What does a nanobody need in order to hold on to an RNA 2',3'-cyclic phosphodiesterase from Pseudomonadota? We can explore that by changing one starting design step by step and asking, each time, whether the change helps. All structures and outcomes here are computed by a structure prediction model, and no experiment has checked them.

The target sequence, which may be one domain of the protein: MDRLFVALPLPETVADACVRLSTGLQGASWMRPGNHHLTLRFIGEVDGATARNVADALADVNAAPFTLALRDIGVFGERRKARVLWAGVTDSPPLLALQARIERVLVQLGLEPERRKYAPHVTLARLKAPAPARLVRYLEDHAGFMTTAWTVDCFQLYSSFLAHEGAIHRVEAEYPLDLRVR

The starting nanobody, our first parent sequence: QVKLEESGGGSVQTGGSLRLTCAASGRTDKLLTMGWFRQAPGKEREFVSGIDYRGTPLGYADSVKGRFTISRDNAKNTVDLQMNSLKPEDTAIYYCAAARAKVDMERNQPLLYWGQGTQVTVSS

The two are predicted to dock like this:
């Protein structure tokens, strides 16, 4: 029973840009190189029958390929505590539409609806009590972060498990967007 | 749900040939991954070969390379395994498997749909 999530992979050039950001902030637990991704839907731990049903239901998602780029750096957190450092994405109605379709097919399968508003981002680090002045300086130093654009032509189903060196993500299934389905 | 039905099994002598066919029915749109596994008595099920939706083979087990050829017909929703130069070691139940996604069949067997299997027996 592995934890599942649906995500977009990043091309090597974009992932490298995320790795280059992964320094210069004490208190950051940086995402491992190779683990950067853009989450579309967290699913969580499911049994094997549900995992197969999820994988099958995701085949019903149809969308055309579209372009994305990463833009801006920000943080998520509560009550003046930043907990997640992230890279944002350029405005993308097709990304939001893809996410909504994935949500719909999974809810129709019987998964609980996601209650939180979808906020597209790529996690760079988990934050453990970073000094506020250092966090502000880090954000200022990387203001204007932007990657080249790339074509999103698939989405993937991942499993995640904790290993000795941290989380390991494995691609379980891939769903191309450029298929001609009528 | 995808239903898979194998045919073409049987008995042959060493050096002979057989052609297995698997027909898919039900939800057959986007059968992106199809392939074959086999299970000999007392052994674990093993990957034989897979094929993507474009008809490109995704690999062959080392024990069958050069002797087995996988192919598919998307108009008929079938996948075939042409088995040449058969050996007694090829004796097994052969299972068709498929997914409506691109899947590494060997690593991700729990995500696959399975047929009921067809017996292949190779006598010396």

Residues are numbered sequentially along each chain, not by an antibody scheme. In the predicted complex, the nanobody sits across a target helix (G48 to D60) and a neighboring strand (R170 to P176). CDR3 does most of the work. Binder R100 forms salt bridges with target D56 and D60, binder L111 packs on A51, A55 and E172, and binder K102 pairs with E174 through the backbone. From CDR1, binder R27 reaches D60, K30 hydrogen-bonds around A59 to N62, and L32 packs on P176 and L179, where Y53 of CDR2 joins it. The target surface is thus a mix of acidic and greasy patches. A variant that scores above its parent sequence becomes the new parent; otherwise the parent stays.

Does a large aromatic side chain help at the edge of CDR3? The change is R107W. The arginine only grazes target R170.

Result: the variant scores level with the parent sequence, which stays. W107 also makes only slight contact with R170, while binder Y113 now packs on target R52. With so little contact before or after, a neutral outcome is plausible.

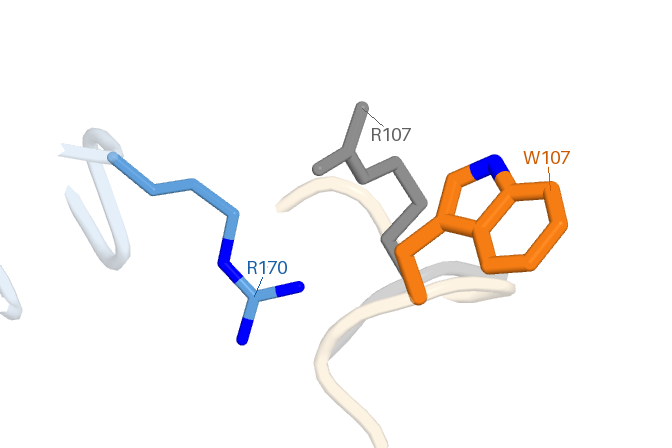
R107W beside target R170, with the old side chain in gray, the new one in orange and the target's residues in blue. Only one of the repeated predictions is pictured each time, with dashes for its possible hydrogen bonds; some don't hold up in repeat predictions, and the text doesn't count them.

Can CDR1 trade a charged residue for a greasy one? The change is K30L. The lysine hydrogen-bonds to the backbone of target A59 and V61 and to N62.

Result: the variant scores below its parent and is dropped. L30 packs on target R180 instead, and the hydrogen bonds are gone. Leucine's side chain cannot form them, which probably explains the loss.

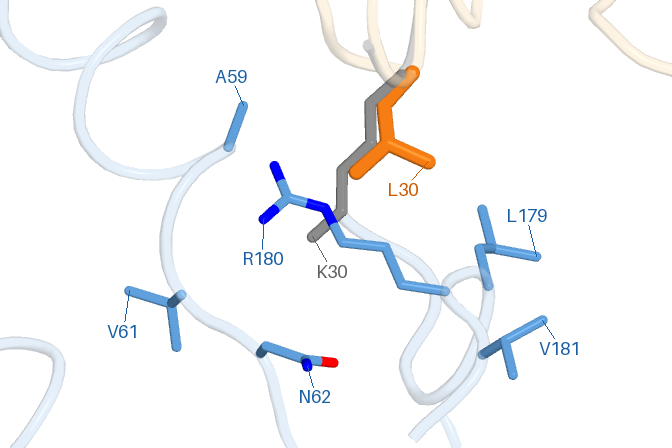
K30L in CDR1, near target A59, V61, N62, L179, R180 and V181.

How much does the charge at position 102 matter? The change is K102T. The lysine forms a salt bridge with target E174, packs on E174 and P176, and shares a backbone-to-backbone hydrogen bond with E174.

Result: there is no real difference in score, so the parent sequence stays. T102 loses the salt bridge and the P176 packing but keeps the backbone bond and some packing on E174. The backbone pairing may matter more here than the charge.

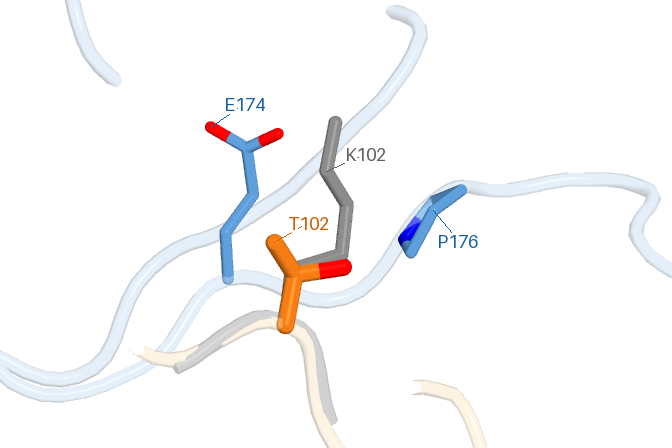
K102T in CDR3, facing target E174 and P176.

What if the leucine lying against the helix becomes acidic? The change is L111E. L111 packs on target A51, A55 and E172.

Result: the variant scores far below the parent, which is kept. The model no longer places the complex with confidence, so there are no new contacts to read. A negative charge probably suits neither the alanines nor the nearby acidic E172.

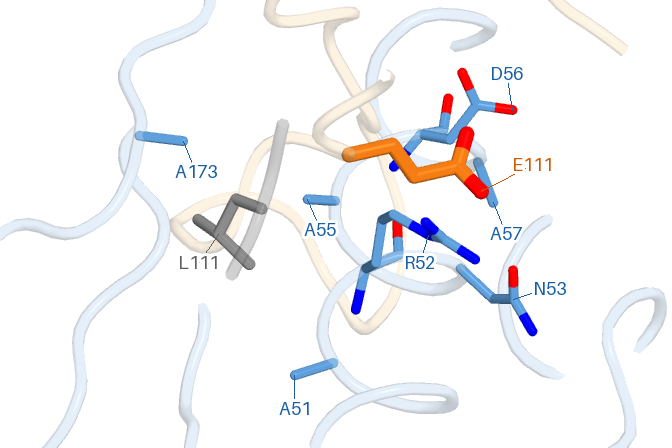
L111E laid onto the earlier design's pose, around target A51, R52, N53, A55, D56, A57 and A173.

Can several contact positions change together? This variant combines R27L, Y53H, K102Y and L111F. In the parent, R27 forms a salt bridge with target D60, Y53 packs on L179, K102 pairs with E174 and touches P176, and L111 packs on A51, A55 and E172.

Result: it falls far below the parent sequence, which remains. Again the model gives no trustworthy placement. R27L does remove a charge that pairs with D60, but the four changes came together, so the blame cannot be assigned.

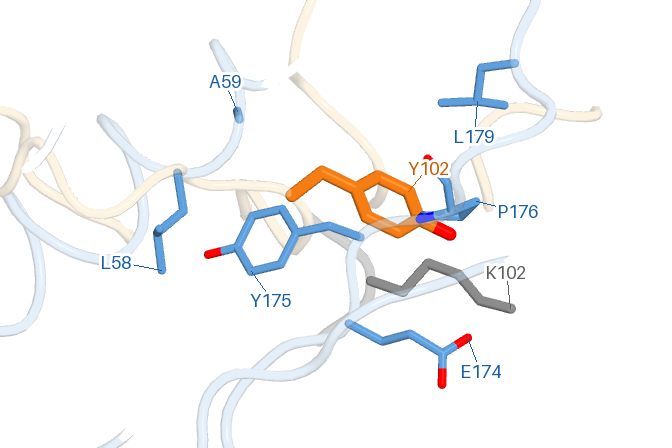
K102Y, one of the four changes, laid onto the earlier design's pose near target L58, A59, E174, Y175, P176 and L179.

What does a negative charge do at position 107? The change is R107D, and the arginine it replaces only grazes target R170.

Result: this variant scores above the parent and becomes the new one, so D107 is carried forward. The contacts don't explain the gain: D107 has no steady contact with the target, and binder N108 even loses a hydrogen bond to the backbone of E172.

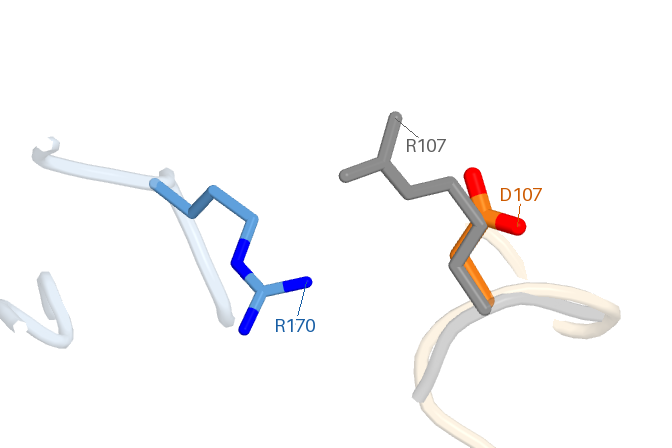
R107D in CDR3, near target R170.

Does K30L fare differently now that the parent sequence carries D107? The lysine still hydrogen-bonds to the backbone of target A59 and V61 and to N62.

Result: the score drops far below the parent, and the change is rejected. This time the complex has no reliable predicted placement. As before, the likely problem is that leucine cannot replace the lysine's hydrogen bonds.

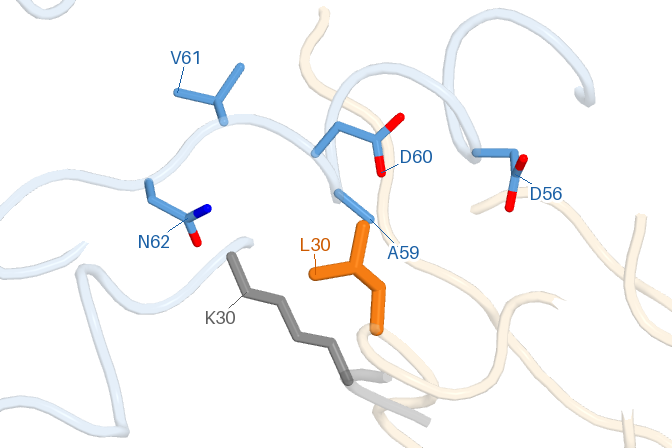
K30L laid onto the earlier design's pose, near target D56, A59, D60, V61 and N62.

Is the asparagine at 108 special, or will another small polar residue do? The change is N108T. N108 hydrogen-bonds to target E172 and packs on it.

Result: the two are about even, and the parent stays. T108 still packs on E172 but no longer hydrogen-bonds to it, and binder K30 loses its bond to the V61 backbone. Threonine is also small and polar, so the retained packing may be enough.

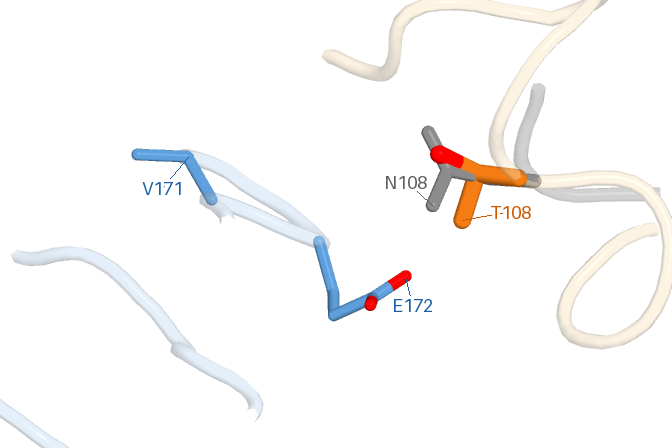
N108T in CDR3, beside target V171 and E172.

Is there room for a longer, charged side chain at position 101? The change is A101E. The alanine packs on target Y175.

Result: the variant lands far below the parent sequence, which is retained. The model finds no dependable placement for the complex. Glutamate is larger than alanine and charged, which probably makes it a poor neighbor for the tyrosine.

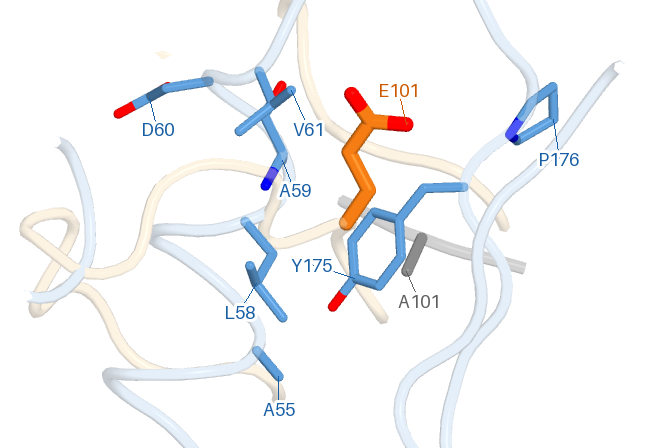
A101E laid onto the earlier design's pose, near target A55, L58, A59, D60, V61, Y175 and P176.

Can a proline at the rim of the interface be put to better use? The change is P110R. P110 makes only slight contact with target R52.

Result: the variant scores above its parent and takes its place, so R110 joins D107. The new arginine forms salt bridges with target D2 and E172. A positive charge between two acidic residues is a likely reason for the gain.

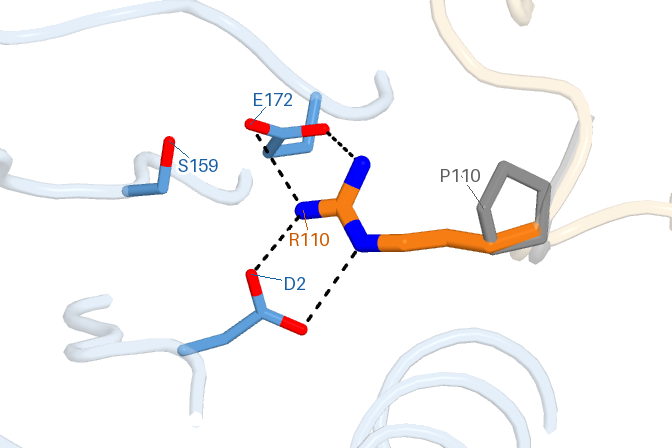
P110R in CDR3, reaching target D2, S159 and E172.

With R110 in place, can position 108 shrink further? The change is N108S. The asparagine packs on target E172.

Result: this one scores below the parent, which stands. S108 has no steady contact with the target. Nearby, binder R110 loses its salt bridge with D2, R100 its bond to the D56 backbone, and L111 its packing on A51, although Y113 gains a hydrogen bond to D56. Serine's smaller side chain may simply offer less to pack with.

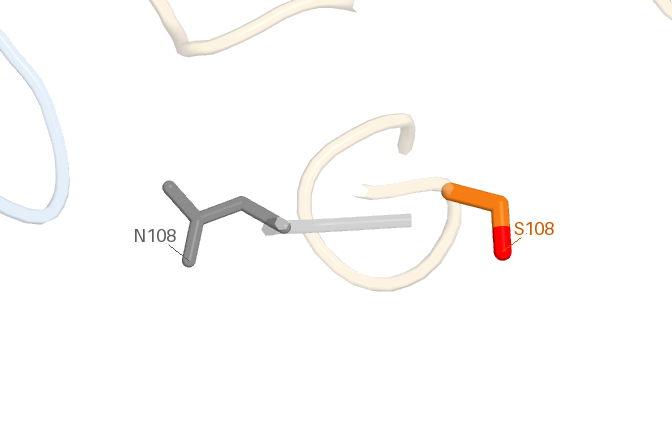
N108S, with the old binder laid onto the new pose; no target residue is close enough to be drawn.

Does a greasy side chain in CDR2 find anything to hold? The change is G55L. The glycine has no steady contact with the target.

Result: the score is essentially unchanged, and the parent stays. L55 doesn't make steady contact either, which fits the neutral outcome.

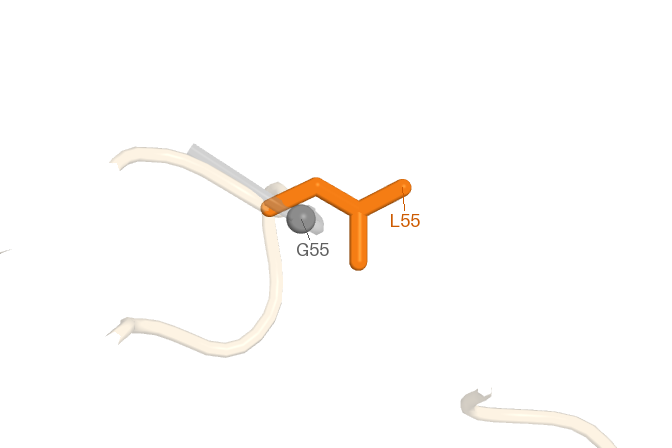
G55L in CDR2; no target residue is close enough to be drawn.

How much rests on the arginine at position 100? The change is R100G. R100 forms salt bridges with target D56 and D60, hydrogen-bonds to the D56 backbone and packs on A59.

Result: the variant scores far below the parent sequence, which is kept. G100 only brushes A59 and Y175, and a new hydrogen bond from binder Y113 to D56 doesn't make up the difference. Glycine has no side chain to answer the two acids, the likeliest cause of the drop.

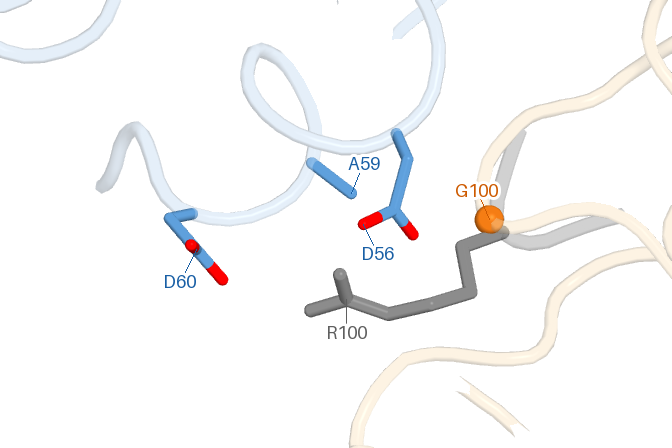
R100G in CDR3, near target D56, A59 and D60.

Does the sign of the charge matter at position 110? The change is R110E. The arginine forms salt bridges with target D2 and E172.

Result: the variant scores below the parent and goes no further. E110 makes a hydrogen bond from its backbone to target R52, but its side chain sits near E172 with the same charge. Repulsion there, in place of attraction, probably costs the design.

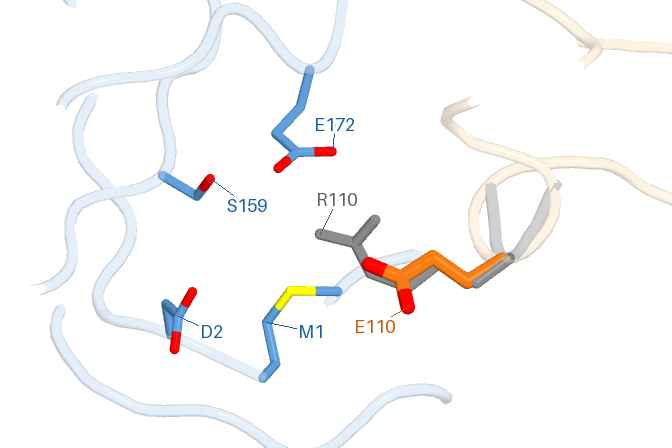
R110E in CDR3, near target M1, D2, S159 and E172.

What does the CDR1 leucine contribute? The change is L32G. L32 packs on target P176 and L179.

Result: the score slips below the parent sequence, which stays in place. G32 has no steady contact. Binder Y53 picks up packing on P176, but K102 loses its own packing there and its salt bridge with E174. The missing greasy side chain is the likely root of the loss.

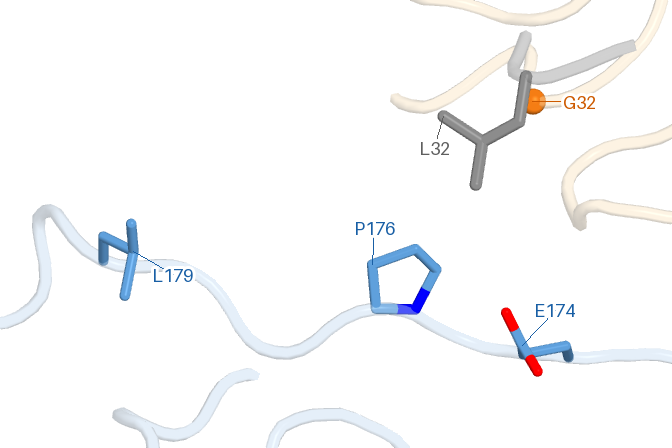
L32G in CDR1, near target E174, P176 and L179.

Can a group of changes across three loops work? This variant combines R27S, L32D, Y53L and N108E. In the parent, R27 forms a salt bridge with target D60, L32 packs on P176 and L179, Y53 packs on L179, and N108 packs on E172.

Result: it scores far below the parent, which is unchanged. S27, D32 and L53 all lack steady contact. E108 gains a salt bridge with target R170 but sits near the like-charged E172. Losing the CDR1 and CDR2 anchors together probably hurts, though the separate shares are unknown.

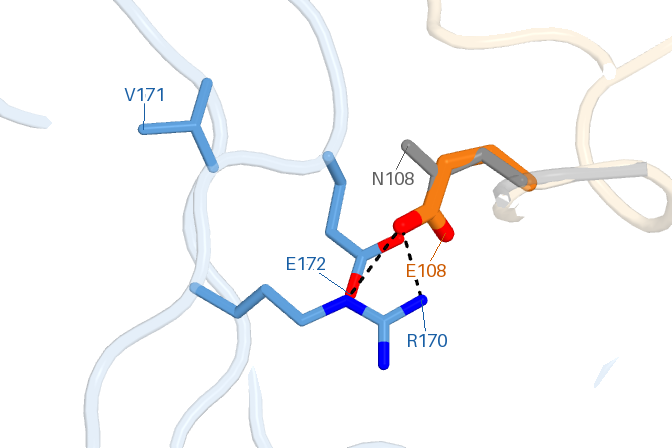
N108E, one of the four changes, near target R170, V171 and E172.

And a different foursome, G55L, K102L, D107R and N108S? G55 and D107 have no steady contact with the target, K102 pairs with and packs on E174 and also touches P176, and N108 packs on E172.

Result: the variant scores above the parent sequence and replaces it, with all four changes carried forward. L102 keeps the backbone bond and the packing on E174 and P176, without the salt bridge. S108 now hydrogen-bonds to E172, while R107 sits near the like-charged R170. A greasy residue at 102 may suit P176, but nothing isolates its effect from the other three.

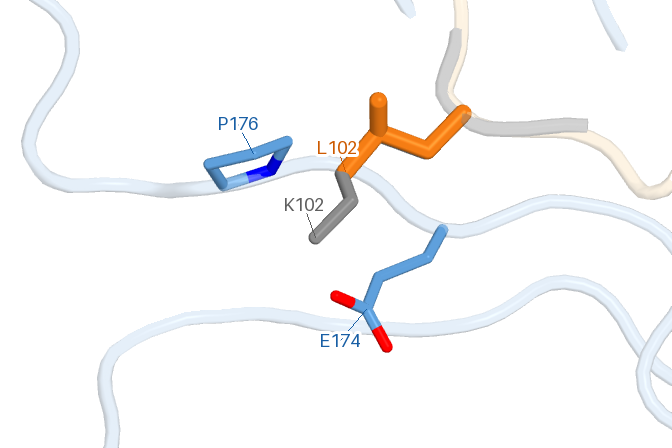
K102L, one of the four changes, facing target E174 and P176.

This last variant is the overall best, and it scores far above the starting design. It differs from the start by G55L, K102L, N108S and P110R; position 107 is back to its original arginine.

The final sequence: QVKLEESGGGSVQTGGSLRLTCAASGRTDKLLTMGWFRQAPGKEREFVSGIDYRLTPLGYADSVKGRFTISRDNAKNTVDLQMNSLKPEDTAIYYCAAARALVDMERSQRLLYWGQGTQVTVSS

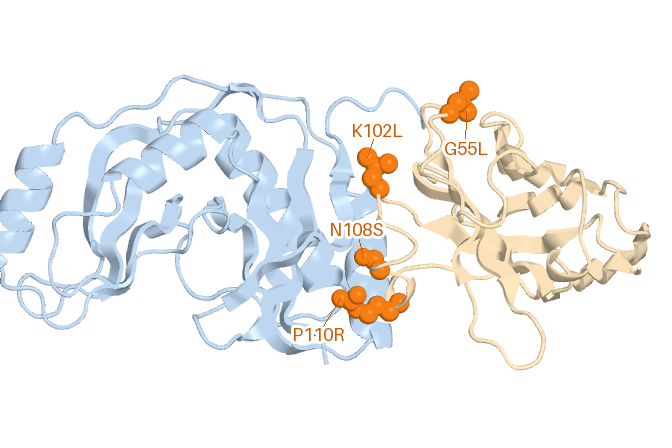
The whole final complex, with the target in pale blue, the binder in pale orange and the side chains that differ from the start as orange spheres.

So what does this target want from a binder? The predictions favor positive charge facing its acidic residues. R100 against D56 and D60 is the clearest case, and R110 near D2 and E172 improves on proline, while glutamate there does worse. R27 faces D60 too, but it was changed only in groups. K30 should keep its hydrogen-bonding side chain, since leucine loses out in both parents tried.

The greasy contacts matter as well. L32 belongs against P176 and L179, and L111 against the helix alanines, where an acidic residue is strongly disfavored. Position 101 does best with a small residue beside Y175; glutamate fails there. Y53 also packs on L179, though no variant tests it alone.

Other positions are more forgiving. At 102, threonine matches lysine and leucine works within a successful group, so the backbone bond to E174 looks more important than a charge. Position 108 accepts asparagine or threonine; serine does worse alone yet appears in the best design. Position 55 seems indifferent to leucine, and 107 shows no simple preference. Above all, the predictions advise against placing negative charge beside E172 or stripping away the CDR1 and CDR3 anchors.